The target is the bacteriocin immunity protein of Weissella ceti.

Target sequence: MKTEDVLTLIQESALGLDTKQYPNLAQIFITFYAEKDKNIQGALARLNYALGQYQWDNQFKGPDFISKIRLSIKQVQNVRHGVGMSAAMLPIWFGH

Starting antibody Fv, numbered sequentially along each chain: VH: EVQLVESGGGLVQPGGSLRLSCATSGFKFKELHMSWVRQPPGKALEWLGFIIPKSTYETTEYSASVKGRFSISRDNSQSILYLQMNTLRAEDSATYYCARIDDVTFDEDYWGQGTSVTVSS VL: DIVMTQSPSSLAVSAGEKVTMSCKSSQSLYNSKNKKNLLAWYQQKPGQSPKLLIYWASTRYSGVPDRFTGSGSGTDFTLTINGVQAEDLAVYYCKQSLYAWTFGGGTKLELK

Backbone model:
């Protein structure tokens, strides 16, 4: 899964959100969109953290798309981090 | 009557794999979170992870001690919970319990009898 | 991880006595969304599976006798048994469910 595919999923989920029923999720999306153009990978990591905290705070109840977004972010970020514990940052697979 | 019955435990060598099953009845399995907990002989309970009701995304959360080695899955049509254990170590030797998570309290309220796993040479 | 510390590790009392045991968490267990302390107490009798006794720090689970009382908030919690009976021989565990669930080390109750 590519970063562009994750962004499409986030956009579709945010557009379908009943913001009256889920004001805290709406705020999480607003924060993501305010940050994404500056640092997309940092914004995705913070979105994943915020959605995870939302799930724990709400006993893993809520819209089904939360889990799908979190899984999708993990897939993108696992490819970037590779197999080893390059601490946070060495995307060895690029060869760059 | 709520029932949970674990099976699939046994002896396994270090580095091996084992799959545990938890057969359930007497409740709406597909609507509830399900949990795995283990207990080494004479030691404390240790939560391993849980899986949410939605089968489409199979969202799971794991304890740090087993993340990357264990995976939880469910078959909602058969009301069976699974624990896949890979890269087993001696410290994984324990009684393994499945438990249902109460929808209101978010705590394990019904537990199986447990199945024993021993990892040794 | 939230570290759960129980004390004492064991105690022995006579039937009819009052027993108090402690559970301390490395951070507050208060959930502001549901306004509950997400602390549970479990009883495990010898050779048996654990049983839920108390949830939300102080609410008795269905069928739990009145002699079991949970109290505390934030980081400090107590399980009290008023008038211990022979059937209460068990190890008692606290568990937090705020995130990445962790159990305490247990308190073993023995009768003299």
């Amino acid at each position: 899964m590519k970063t562009e595919d994750v962004l499409t999923l986030i956009q579709e989920s945010a557009l379908g959100l009943d913001t009256k029923q889920y004001p805290n999720l709406a705020q999480i999306f607003i924060t993501f969109y305010a940050e994404k153009d500056k640092n997309i990978q940092g914004a995705l990591a913070r979105l994943n953290y915020a959605l995870g905290q939302y799930q724990w705070d709400n006993q893993f109840k809520g819209p089904d798309f939360i889990s799908k977004i979190r899984l999708s972010i993990k897939q993108v970020q696992n490819v970037r981090h590779g197999v080893g514990m390059s601490a946070a940052m060495l995307p060895i697979w690029f060869g760059h | 009557e709520v029932q949970l019955v674990e099976s699939g435990g046994g002896l396994v060598q270090p580095g091996g794999s084992l799959r545990l099953s938890c057969a359930t009845s007497g409740f709406k399995f597909k609507e509830l979170h399900m949990s795995w907990v283990r207990q080494p002989p004479g030691k404390a309970l240790e939560w391993l992870g849980f899986i949410i009701p939605k089968s489409t995304y199979e969202t799971t959360e794991y304890s740090a001690s087993v993340k990357g080695r264990f995976s939880i899955s469910r078959d909602n049509s058969q009301s069976i919970l699974y624990l896949q254990m890979n890269t087993l170590r001696a410290e994984d030797s324990a009684t393994y319990y499945c438990a249902r998570i109460d929808d209101v309290t978010f705590d394990e309220d019904y537990w199986g009898q447990g199945t024993s796993v021993t990892v040794s040479s | 991880d939230i570290v759960m510390t129980q004390s004492p590790s064991s105690l022995a009392v006579s039937a009819g006595e009052k027993v108090t045991m402690s559970c301390k968490s490395s951070q507050s267990l208060y959930n502001s969304k549901n306004k509950k302390n997400l602390l549970a107490w479990y009883q495990q009798k010898p050779g048996q599976s654990p049983k839920l006794l108390i949830y939300w720090a102080s609410t008795r689970y269905s069928g739990v006798p009145d002699r079991f009382t949970g109290s505390g908030s934030g980081t400090d919690f107590t399980l009290t048994i008023n008038g211990v009976q022979a059937e209460d021989l068990a190890v008692y565990y606290c568990k937090q469910s705020l995130y990445a669930w962790t159990f305490g080390g247990g308190t073993k109750l023995e009768l003299k």

All structures and binding changes described here come from a model's predictions, not from measurement.

## Round 1: Three loops

If heavy-chain F50H + F106L + light-chain N31Y are introduced, binding is likely to be far poorer. In the parent, both phenylalanines lie against target Trp56, and light-chain Asn31 hydrogen-bonds to the backbone of target Asp57. The variant cannot be placed reliably, and no single mutation can be blamed.

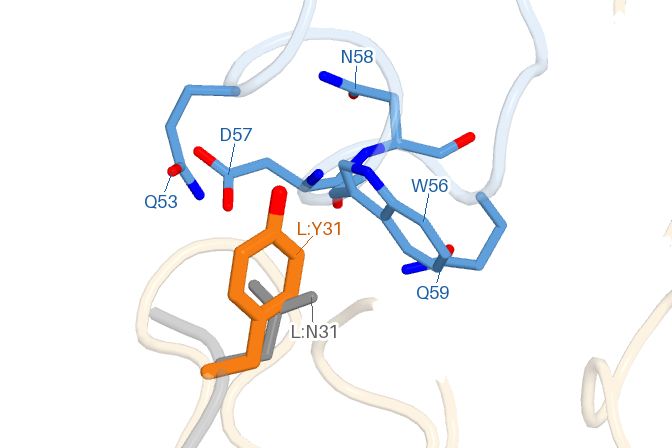
Light-chain N31Y overlaid on the parent's pose near target Trp56, Asp57 and Gln59, with the old side chain gray, the new one orange and the target blue. Only one of the repeated predictions is pictured each time, with dashes for its possible hydrogen bonds; only those that persist from model to model count as bonds in the text.

## Round 2: The CDR3 loops

Given heavy-chain V104K + light-chain W101F, the model expects improved binding. Light-chain Phe101 keeps the tryptophan's contact with target Trp56, so a smaller ring appears sufficient, while heavy-chain position 104 makes no consistent contact before or after. The contacts do not explain the gain. Both mutations pass into the new parent.

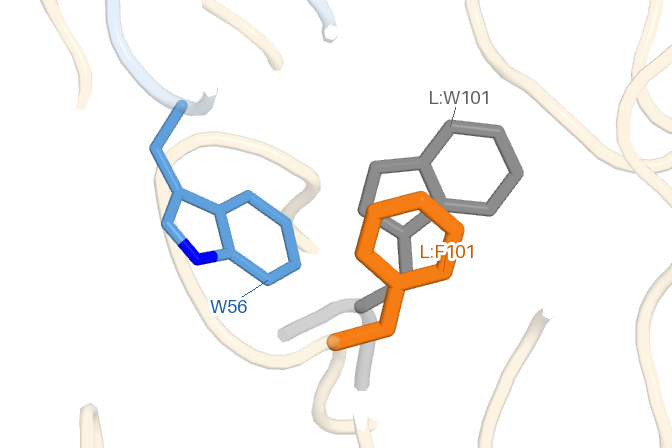
Light-chain W101F beside target Trp56.

## Round 3: Heavy-chain position 58

The binder with heavy-chain E58G should bind about as avidly as the parent. Neither glutamate nor glycine at this CDR-H2 position engages the target steadily, so the side chain seems dispensable. The parent is retained.

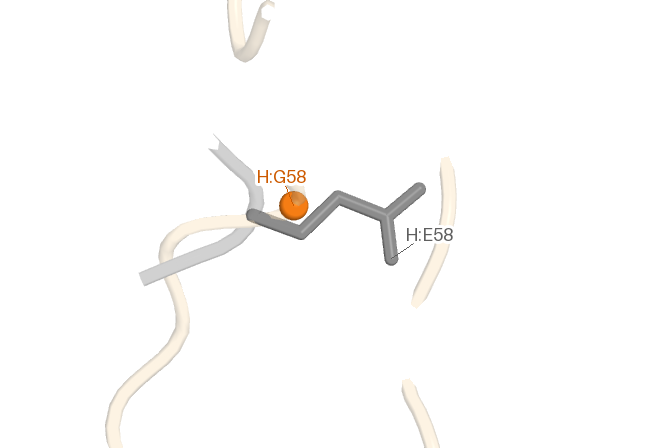
Heavy-chain E58G, with no target residue close enough to draw.

## Round 4: CDR-H3 and CDR-L1

If heavy-chain F106I + light-chain N31L are made, binding is likely to be much poorer. The pair removes a ring lying against target Trp56 and Gln59 and an amide bonded to the backbone of target Asp57. Aliphatic side chains can reproduce neither the flat surface nor the hydrogen bond, but no dependable complex emerges to show which matters. The parent stands.

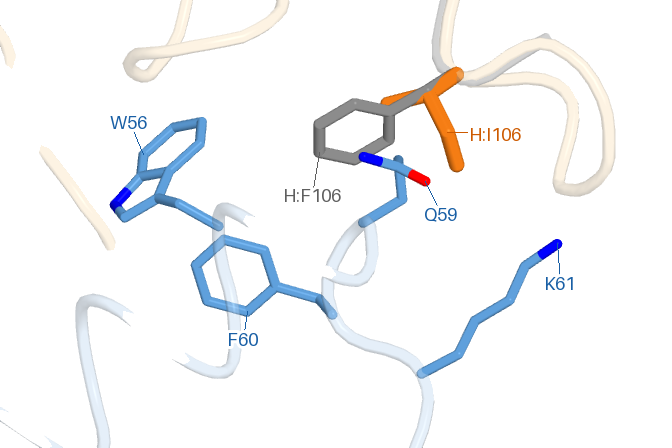
Heavy-chain F106I overlaid on the parent's pose near target Trp56, Gln59 and Phe60.

## Round 5: Heavy-chain position 50

Given heavy-chain F50Y, the model expects greatly diminished binding, and the mutation is discarded. Phe50, in CDR-H2, rests against target Trp56 and Phe60, whereas the tyrosine variant has no trustworthy placement. Since only a hydroxyl is added, this aromatic patch probably lacks room for it or a partner to bond with. Dislike of polar atoms would also fit the histidine in round 1.

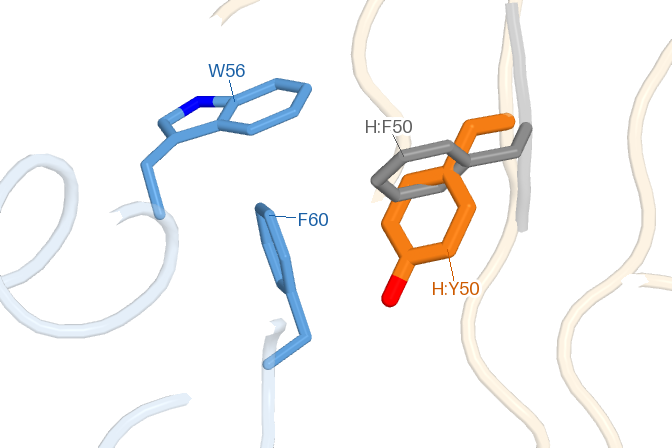
Heavy-chain F50Y overlaid on the parent's pose beside target Trp56 and Phe60.

## Round 6: Heavy-chain position 106

The binder with heavy-chain F106E should bind far less avidly than the parent, which is retained. The glutamate still meets target Gln59 and forms a salt bridge with target Lys61, but contact with target Trp56 disappears and the binder is repositioned. The ion pair seems a poor exchange for covering the indole ring.

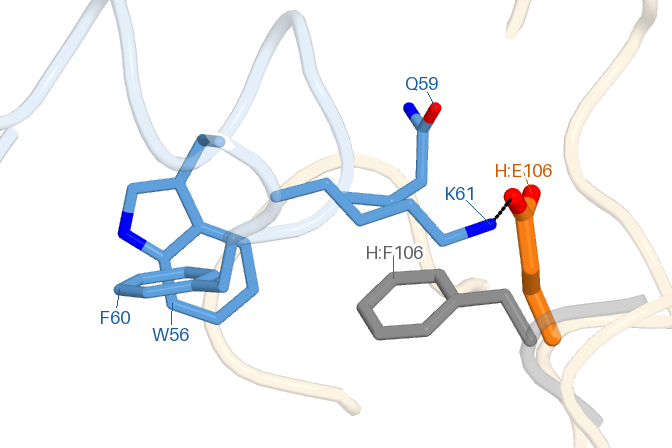
Heavy-chain F106E among target Trp56, Gln59, Phe60 and Lys61.

## Round 7: CDR-H2 and both CDR3 loops

If heavy-chain I52L + F106L + light-chain S97K are combined, binding is likely to be far poorer. In the parent, heavy-chain Ile52 contacts target Phe60 and light-chain Ser97 grazes target Trp56. The variant yields no reliable complex and is dropped. Loss of the heavy-chain Phe106 ring is a plausible cause, although a long, charged lysine near target Trp56 could contribute.

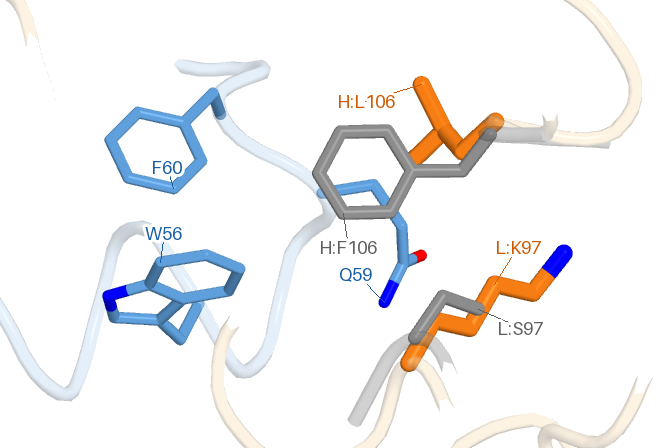
Heavy-chain F106L + light-chain S97K overlaid on the parent's pose near target Trp56, Gln59 and Phe60.

## Round 8: Heavy-chain position 103

Given heavy-chain D103Y, the model expects essentially unaltered binding. This CDR-H3 residue hydrogen-bonds to target Lys61 through its own backbone, which may explain why the side chain can vary. The tyrosine also leans against that lysine, without evident benefit, and Asp103 stays.

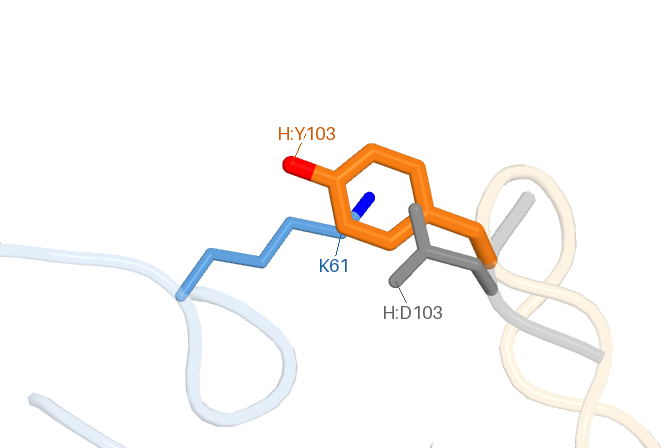
Heavy-chain D103Y beside target Lys61.

## Round 9: Light-chain position 33

The binder with light-chain K33N should bind roughly as avidly as the parent. The CDR-L1 lysine rests against target Asp57, whereas asparagine hydrogen-bonds to that residue's backbone. One contact apparently compensates for the other, and the lysine is kept.

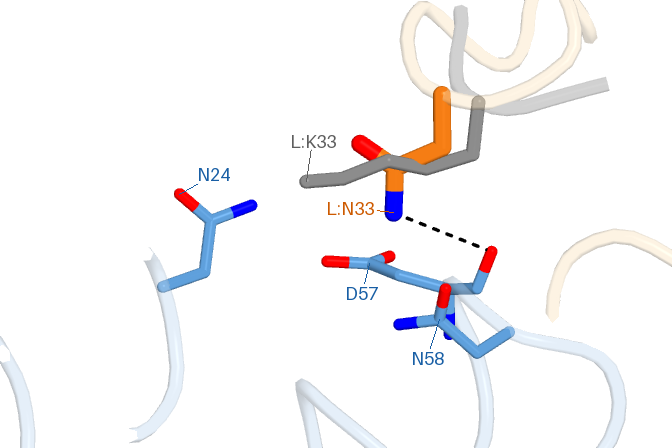
Light-chain K33N near target Asn24, Asp57 and Asn58.

## Round 10: Heavy-chain position 57

If heavy-chain Y57I is made, binding is likely to be comparable. Isoleucine preserves the tyrosine's contacts with target Lys68 and Leu71 and also reaches target Ser67. Nonpolar bulk without a ring thus seems adequate against this helix, though the parent is unchanged.

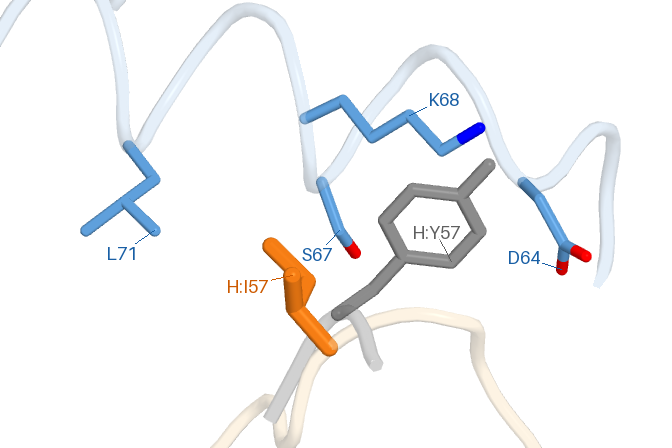
Heavy-chain Y57I beside target Ser67, Lys68 and Leu71.

## Round 11: Light-chain position 101

Given light-chain F101L, the model expects diminished binding. The phenylalanine sits firmly against target Trp56, which leucine only brushes. Tryptophan and phenylalanine both maintain this contact, suggesting that it needs the reach and flat face of a ring. Phe101 is retained.

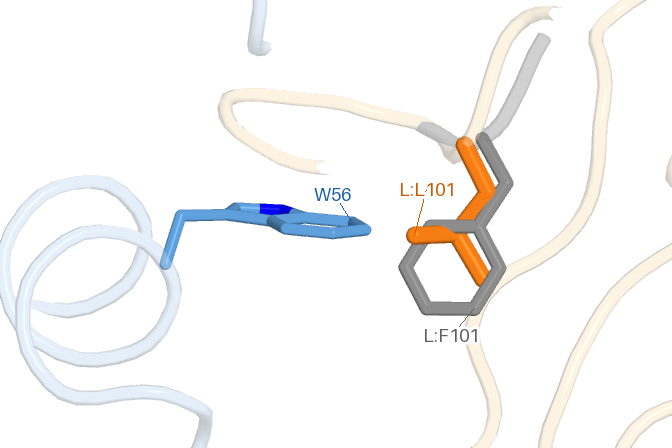
Light-chain F101L beside target Trp56.

## Round 12: Heavy-chain position 106 revisited

The binder with heavy-chain F106I should bind far less avidly than the parent, which stands. Isoleucine retains contact with target Gln59 but loses target Trp56, and heavy-chain His33 no longer hydrogen-bonds to the backbone of target Gln59. Hydrophobicity alone therefore appears insufficient here, and this mutation could account for round 4 by itself.

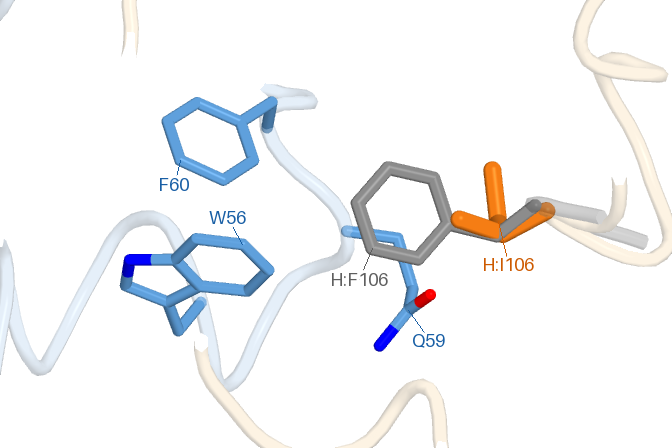
Heavy-chain F106I near target Trp56, Gln59 and Phe60.

## Round 13: CDR-H2 and CDR-L3

If heavy-chain Y57H + light-chain Y99K + F101L are introduced, binding is likely to be much poorer. The histidine keeps target Lys68 but loses target Leu71. Both light-chain rings against target Trp56 are gone: Lys99 merely skims it and target Gln53, and Leu101 makes no steady contact.

The binder moves, and heavy-chain His33, Ile52 and Thr59 lose their contacts with target Gln59, Phe60 and Ser67, respectively. Uncovering target Trp56 may have loosened the wider interface. The set is rejected.

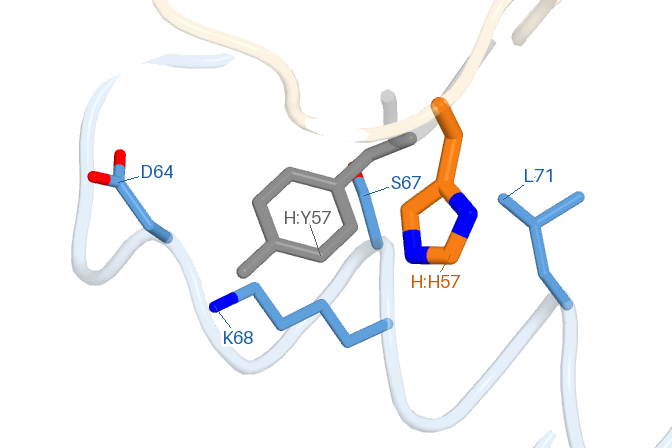
Heavy-chain Y57H near target Ser67, Lys68 and Leu71.

## Round 14: Two light-chain loops

Given light-chain N31H + L98I, the model expects diminished binding, so neither is kept. Histidine preserves the asparagine's hydrogen bond to the backbone of target Asp57, and isoleucine, like leucine, makes only marginal contact with target Trp56. The contacts leave the decline unexplained.

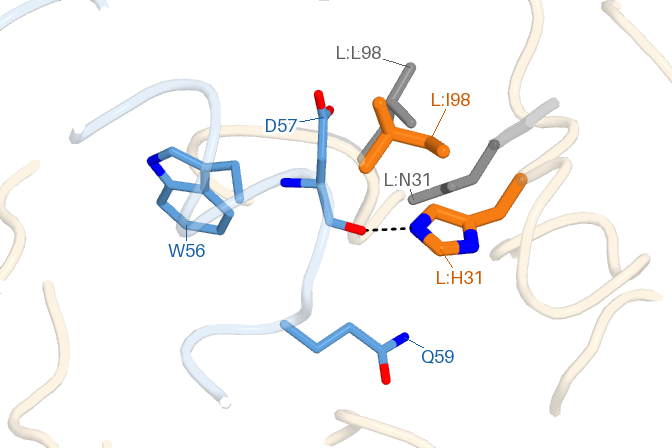
Light-chain N31H + L98I near target Trp56, Asp57 and Gln59.

## Round 15: Light-chain position 99

The binder with light-chain Y99R should bind more avidly than the parent, which it replaces. Like tyrosine, arginine lies against target Trp56, but it adds a salt bridge with target Asp57 and a hydrogen bond to target Gln53. Its planar, charged guanidinium group plausibly suits both the indole and the neighboring acid. Lysine lacks that shape and formed no such bridge in round 13, although other mutations confound the comparison.

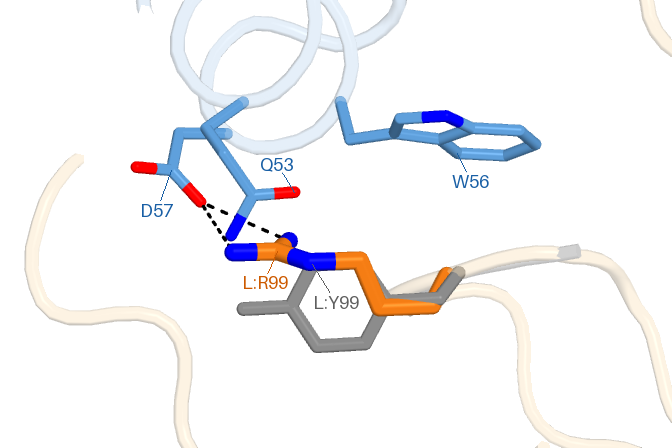
Light-chain Y99R among target Gln53, Trp56 and Asp57.

## Round 16: Positions 52, 56 and 100

If heavy-chain I52L + T56Q + light-chain A100S are made, binding is likely to be better, and all three are carried forward. Heavy-chain Leu52 still contacts target Phe60, and light-chain position 100 remains at the fringe of target Trp56. Heavy-chain Gln56 hydrogen-bonds to target Ser67 and the backbone of target Phe60, where the shorter threonine made no steady contact. This may underlie the gain, but no variant isolates it.

Elsewhere, heavy-chain Tyr57 gains contact with target Asp64, heavy-chain Phe106 reaches target Phe60, and light-chain Asn34 hydrogen-bonds to target Gln59. The heavy-chain His33 hydrogen bond is lost, as is a salt bridge between heavy-chain Asp103 and target Lys61.

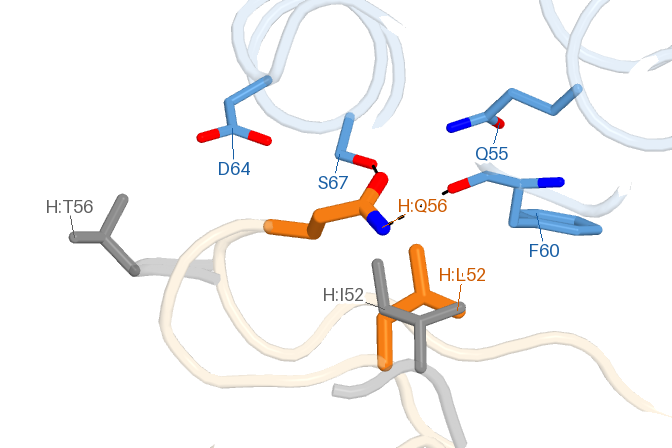
Heavy-chain I52L + T56Q near target Phe60, Asp64 and Ser67.

## What the predictions favor

The best design, from round 16, carries heavy-chain I52L + T56Q + V104K and light-chain Y99R + A100S + W101F. Its interface is confidently modelled, and its predicted binding is far better than that of the starting antibody.

Final sequence: VH: EVQLVESGGGLVQPGGSLRLSCATSGFKFKELHMSWVRQPPGKALEWLGFILPKSQYETTEYSASVKGRFSISRDNSQSILYLQMNTLRAEDSATYYCARIDDKTFDEDYWGQGTSVTVSS VL: DIVMTQSPSSLAVSAGEKVTMSCKSSQSLYNSKNKKNLLAWYQQKPGQSPKLLIYWASTRYSGVPDRFTGSGSGTDFTLTINGVQAEDLAVYYCKQSLRSFTFGGGTKLELK

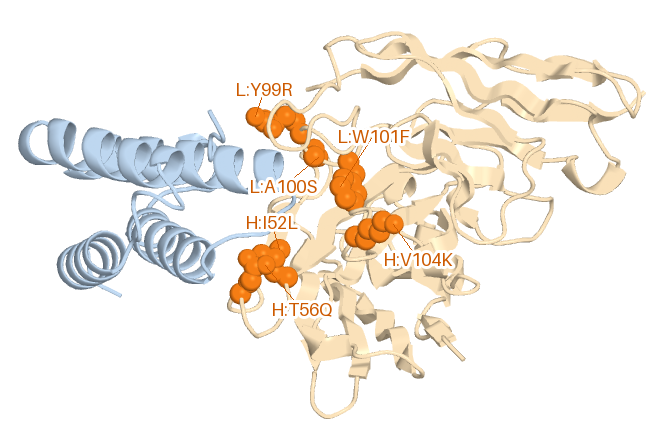
The final complex, with the target pale blue, the binder pale orange and side chains that differ from the start as orange spheres.

The predictions favor a binder that surrounds target Trp56 and Phe60 with rings, notably phenylalanines at heavy-chain 50 and 106 and light-chain 101, with leucine or isoleucine at heavy-chain 52. Polar partners border this core: light-chain Arg99 and Asn31 meet target Asp57, heavy-chain Gln56 reaches target Ser67, and heavy-chain framework Glu61 pairs with target Arg70. Heavy-chain 57, 58 and 103 and light-chain 33 each tolerate a different side chain.

The predictions disfavor a hydroxyl on the heavy-chain 50 ring, an aliphatic or acidic residue at heavy-chain 106, and leucine at light-chain 101. New polar contacts appear most useful when target Trp56 stays covered.